The target is a DUF448 domain-containing protein from Actinomycetota, and the sequence shown may be a single domain of it. The site is a mostly helical surface that mixes nonpolar side chains with polar and charged ones.

Target: MAALVIRTCIGCRKRACAAQLVRVATVTRGGAMFAVPDVARRLPGRGAWLHSDLSCLALAERRRVFGRALGCIGPIDIGPIQEHYATQHVVTQHG

Starting nanobody (VHH): EVQLVESGGGVVQPGGSLRLSCVASRIDFSLDYMAWYRQTPGNQRDWLATISPNGSAFYADSVKGRFTVSRDNAKNTVYLQMNSLRPEDTALYYCRDEVNGYWGQGTLVTVSS

Numbering runs sequentially along each chain, without an antibody scheme. All structures and binding outcomes here are computed, and none is measured. Each candidate makes replacements in the nanobody and is compared with the incumbent, the best design so far.

## Candidate 1

Q: What does F58S do in CDR2?

A: It is predicted to be very damaging. F58 rests against target Q82, E83 and A86, and with serine no reliable complex emerges. The small side chain probably cannot cover that stretch of helix.

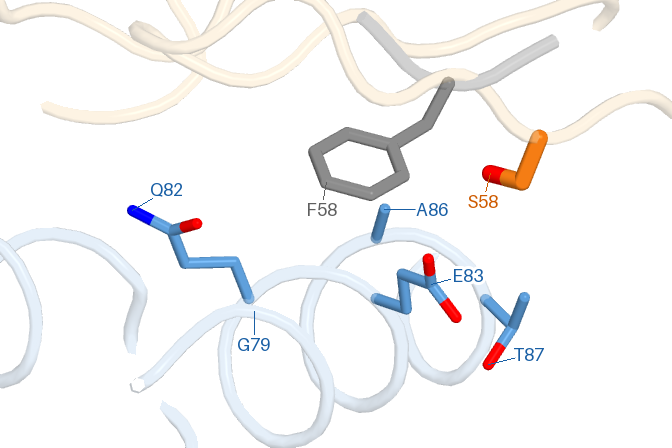
F58S near target Q82, E83 and A86, with the old side chain gray, the new one orange and target residues blue. These views use one predicted model apiece and draw its polar contacts as dashes; the discussion ignores those that don't recur across predictions.

## Candidate 2

Q: How does S52N, also in CDR2, fare?

A: It is predicted to bind much worse. S52 only grazes target Q82, yet asparagine leaves the binding mode uncertain. There may be little room for a larger group.

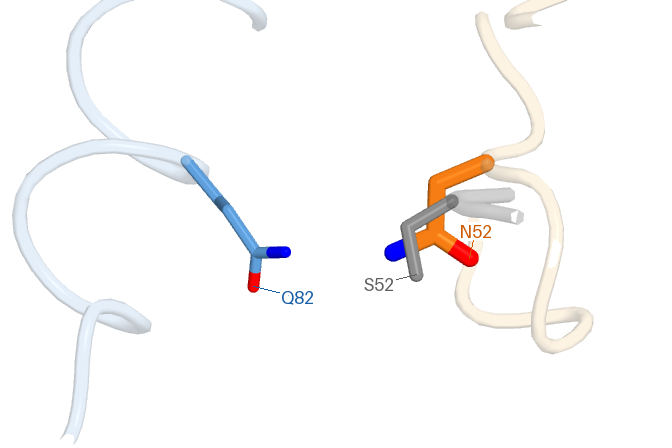
S52N beside target Q82.

## Candidate 3

Q: What follows from E98S in CDR3?

A: The predicted effect is strongly negative. E98 lies against target L54, perhaps through the carbon portion that serine largely lacks, and the variant finds no convincing placement.

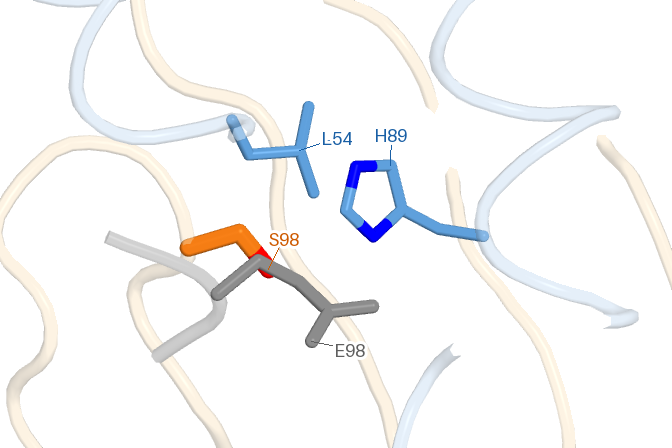
E98S with target L54 and H89.

## Candidate 4

Q: And E98I at the same position?

A: It is expected to reduce affinity. Isoleucine keeps the contact with target L54, but framework W47 loses target H89. Nonpolar bulk seems to supply only part of what glutamate offers.

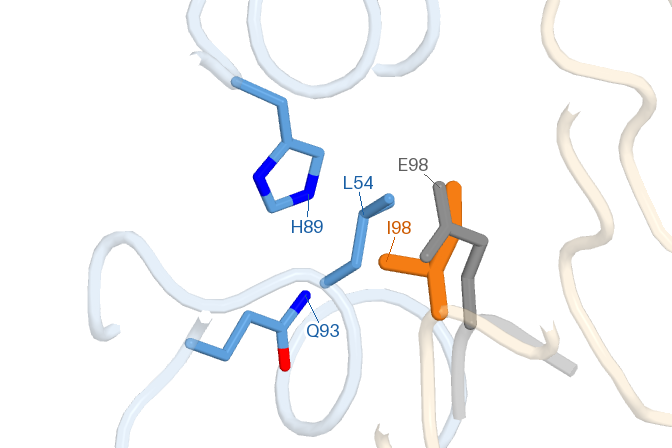
E98I with target L54, H89 and Q93.

## Candidate 5

Q: What happens with L31Y and Y33R together in CDR1?

A: The pair is predicted to be severely damaging, with no dependable pose. In the incumbent, L31 meets target R62, while Y33 covers target L54, L57, A58 and E61 and hydrogen-bonds to E61 and Q82. Arginine may suit that partly nonpolar patch poorly, but neither replacement is isolated.

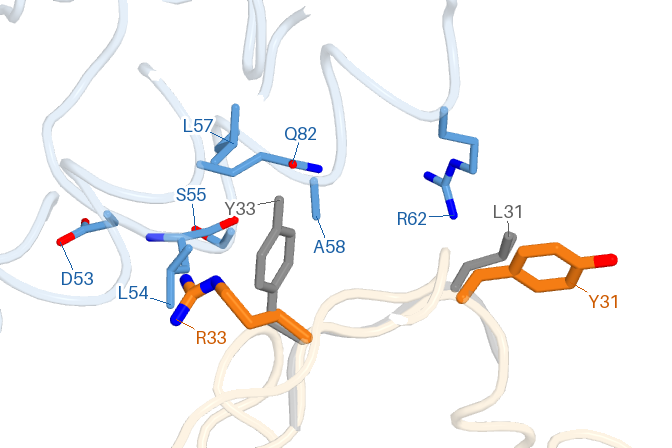
L31Y and Y33R laid onto the earlier pose, near target L54, L57, A58, R62 and Q82.

## Candidate 6

Q: What does D32T do in CDR1?

A: It is predicted to be advantageous. Neither side chain touches the target consistently, so contacts do not explain the gain. D32T joins the incumbent.

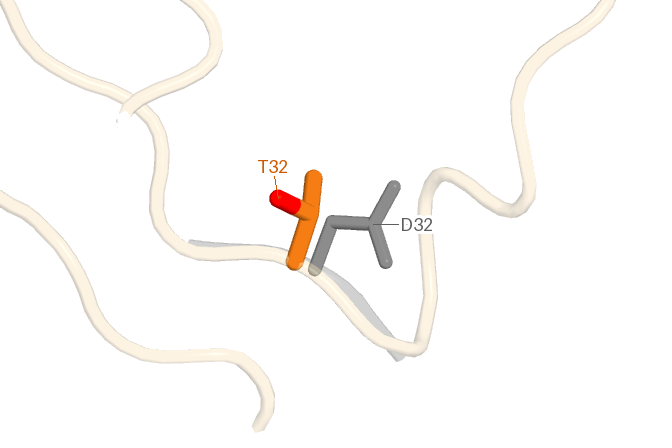
D32T, with no target residue close enough to draw.

## Candidate 7

Q: How do Y33V in CDR1 and S56H in CDR2 fare together?

A: They are predicted to bind far worse, and the complex cannot be placed with confidence. Y33 now contacts target L54 and E61, hydrogen-bonding to the latter, and S56 hydrogen-bonds to target Q82. Valine lacks tyrosine's reach and hydroxyl, and histidine is bulkier than serine, so either could be responsible.

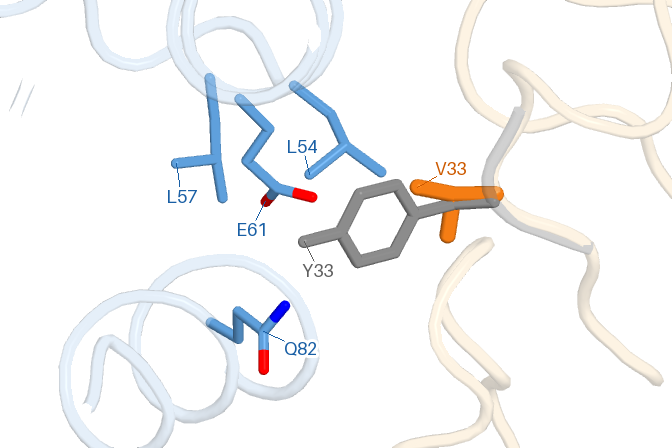
Y33V laid onto the earlier pose, with target L54, L57, E61 and Q82.

## Candidate 8

Q: What comes of F58H in CDR2?

A: It is expected to reduce affinity sharply. Histidine retains target E83 and A86 but loses Q82, and the nanobody's S56 also loses its hydrogen bond to Q82. A smaller, more polar ring appears to cover this helix less well.

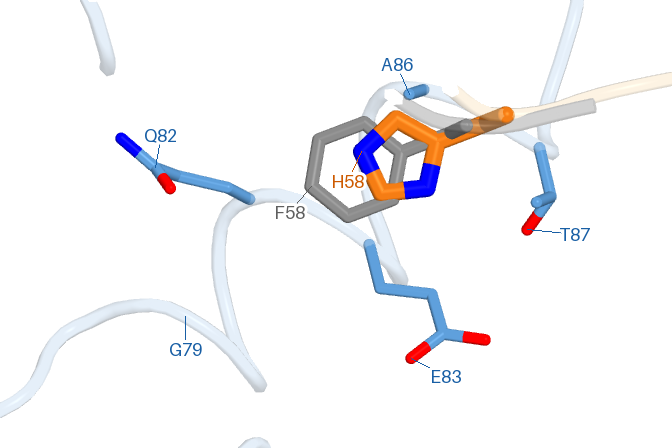
F58H with target Q82, E83 and A86.

## Candidate 9

Q: What about Y33V paired with R96L in CDR3?

A: The predicted effect is heavily negative, and no trustworthy pose remains. Valine removes the ring that meets target L54 and the hydroxyl that bonds to E61. R96 has no stable target contact, though that does not rule out a role.

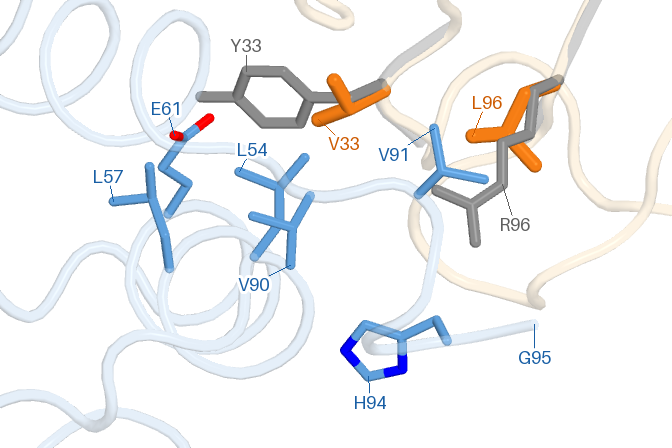
Y33V and R96L laid onto the earlier pose, with target L54, E61, V90 and H94.

## Candidate 10

Q: What does R96L do alone?

A: It is predicted to be highly damaging. Neither arginine nor leucine holds a target contact, so the interface offers no explanation. The preceding loss therefore cannot be assigned to Y33V alone.

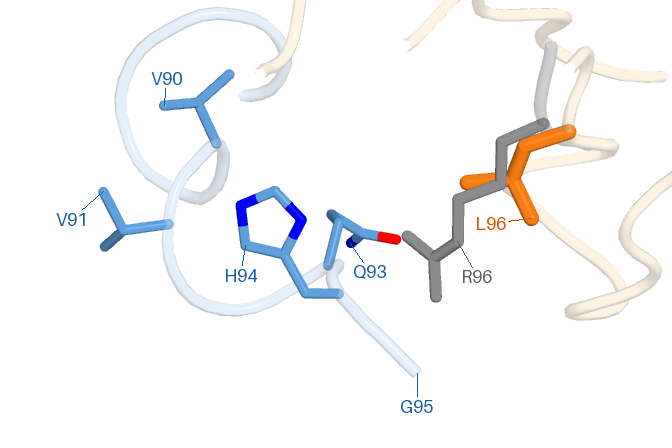
R96L near target V90, V91 and H94.

## Candidate 11

Q: And R96Q?

A: It is predicted to bind worse. The nanobody shifts, glutamine brushes target T92, and Y33 gains target L57. With both replacements losing ground, arginine may help through its charge or by supporting the nanobody's shape.

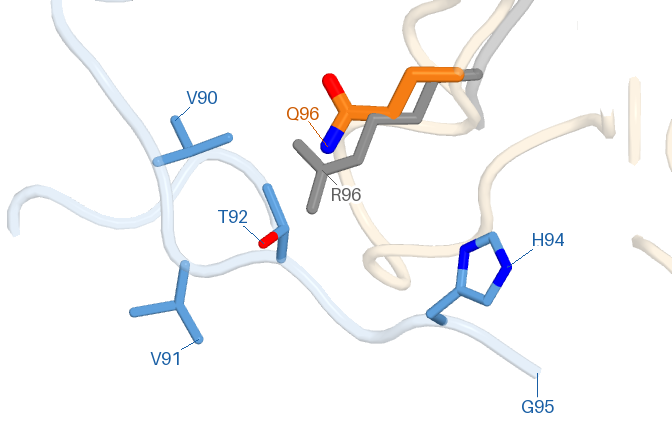
R96Q near target V90, T92 and H94.

## Candidate 12

Q: How does L31F in CDR1 fare?

A: It is expected to enhance affinity. Like leucine, phenylalanine lies against target R62, and an aromatic face can pair well with arginine's flat, charged tip. Elsewhere, the nanobody's D28 gains a salt bridge to R62 and its N54 a hydrogen bond to target Q82. L31F is carried forward.

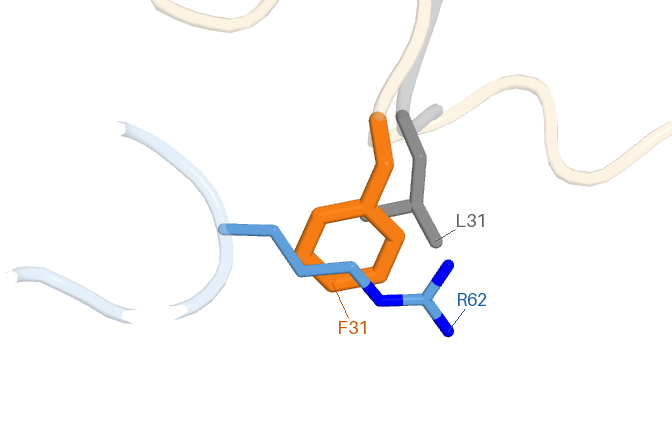
L31F beside target R62.

## Candidate 13

Q: What does D28Q do in CDR1?

A: It is predicted to be tolerated, with about the same outcome. A hydrogen bond to target R62 replaces the salt bridge, suggesting that a neutral polar partner suffices. The incumbent keeps D28.

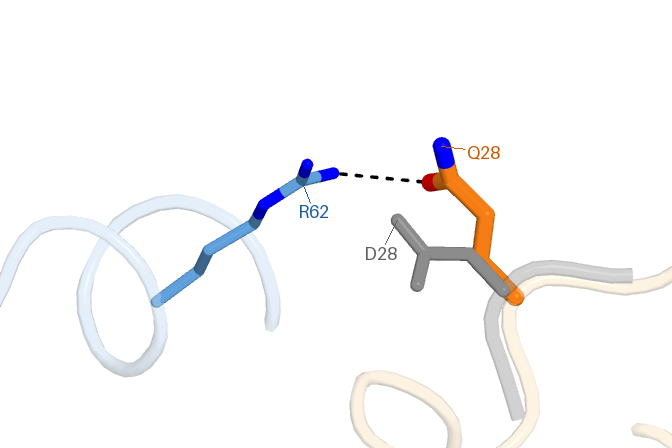
D28Q beside target R62.

## Candidate 14

Q: What follows from S52A with S56G in CDR2?

A: The predicted effect is positive. Position 52 still only skims target Q82, and position 56 trades its hydrogen bond to Q82 for a faint touch. Smaller residues may let the loop settle more comfortably, but the contacts show no clear cause and neither replacement is tested alone. Both enter the incumbent.

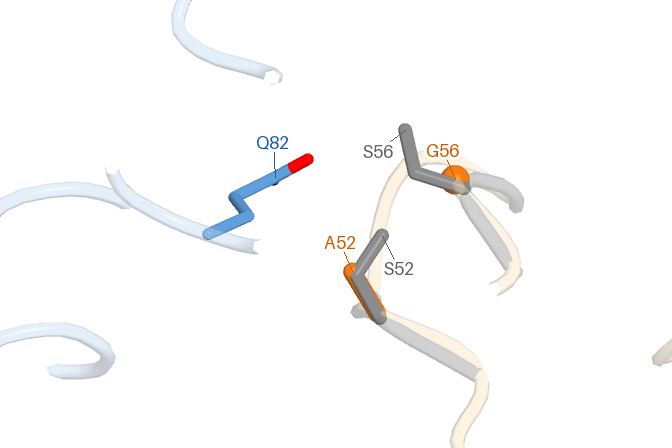
S52A and S56G beside target Q82.

## Candidate 15

Q: How do N54V and F58M combine in CDR2?

A: They are predicted to bind much worse. Valine cannot make N54's hydrogen bond to target Q82, and methionine keeps target E83 and A86 but also loses Q82. Y33 slips off target A58 as well. Each replacement may contribute.

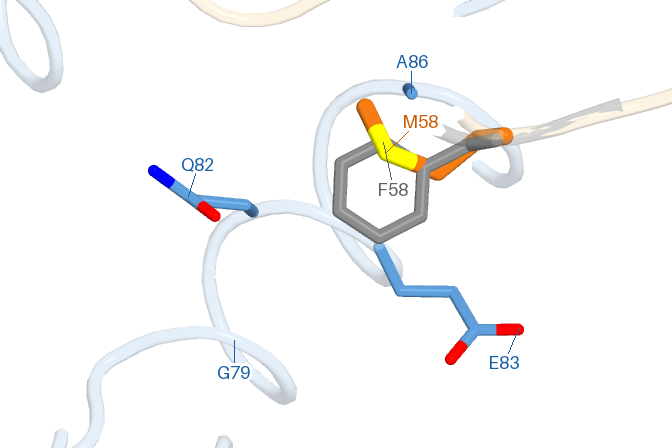
F58M with target Q82, E83 and A86.

## Candidate 16

Q: What does Y33M do in CDR1?

A: It is expected to reduce affinity greatly. Methionine touches target L57 and Q82 but gives up L54, A58 and E61, including the hydrogen bond. The nanobody's A52 gains packing against Q82 without making up the loss. The patch seems to need tyrosine's broad ring, its hydroxyl, or both.

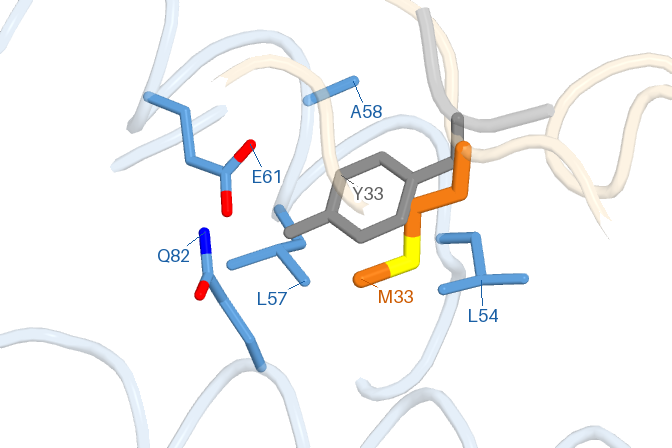
Y33M with target L54, L57, A58, E61 and Q82.

## Candidate 17

Q: What comes of N54S in CDR2?

A: It is predicted to be damaging. Asparagine's hydrogen bond to target Q82 gives way to a glancing contact, probably because serine is too short.

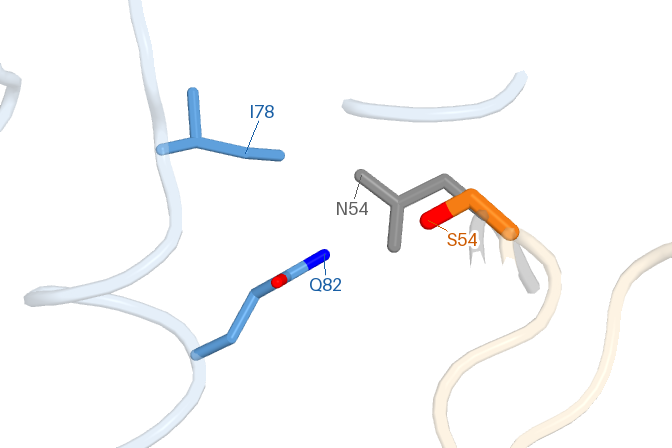
N54S with target I78 and Q82.

## What the target wants

The best design is candidate 14, carrying L31F, D32T, S52A and S56G. It is predicted to bind far better than the starting nanobody, with a confidently modelled interface.

Final nanobody: EVQLVESGGGVVQPGGSLRLSCVASRIDFSFTYMAWYRQTPGNQRDWLATIAPNGGAFYADSVKGRFTVSRDNAKNTVYLQMNSLRPEDTALYYCRDEVNGYWGQGTLVTVSS

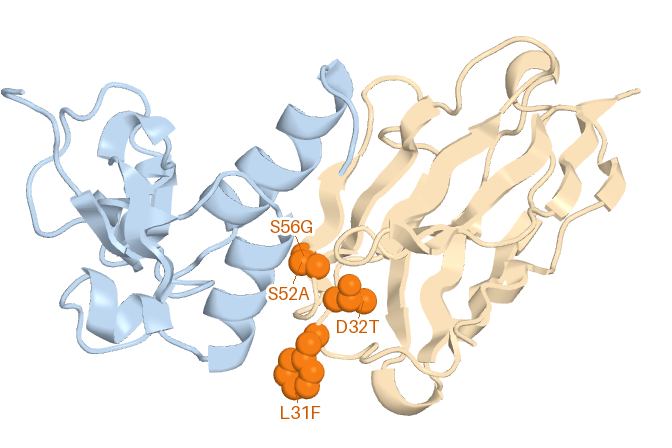
The final complex, with the target pale blue, the nanobody pale orange and side chains that differ from the start as orange spheres.

The predictions favor two aromatic anchors on the nanobody. Y33 covers target L54, L57 and A58 and hydrogen-bonds to E61, while F58 spans target Q82, E83 and A86. Target R62 is well served by phenylalanine at position 31 and a polar partner, aspartate or glutamine, at 28. Around target Q82, the preference is for asparagine at 54, with the small pair A52 and G56.

The nanobody's Y37, W47, T50 and V99 complete the modelled interface, meeting target H94, V90, A86 and the L54–S55 pair respectively, though none is varied. T32, R96 and E98 are also favored, despite making no steady target contact in the final complex.

The predictions argue against replacing either anchor with a smaller or nonaromatic side chain, enlarging position 52 to asparagine, shortening N54, or making the tested neutral substitutions at R96 and E98.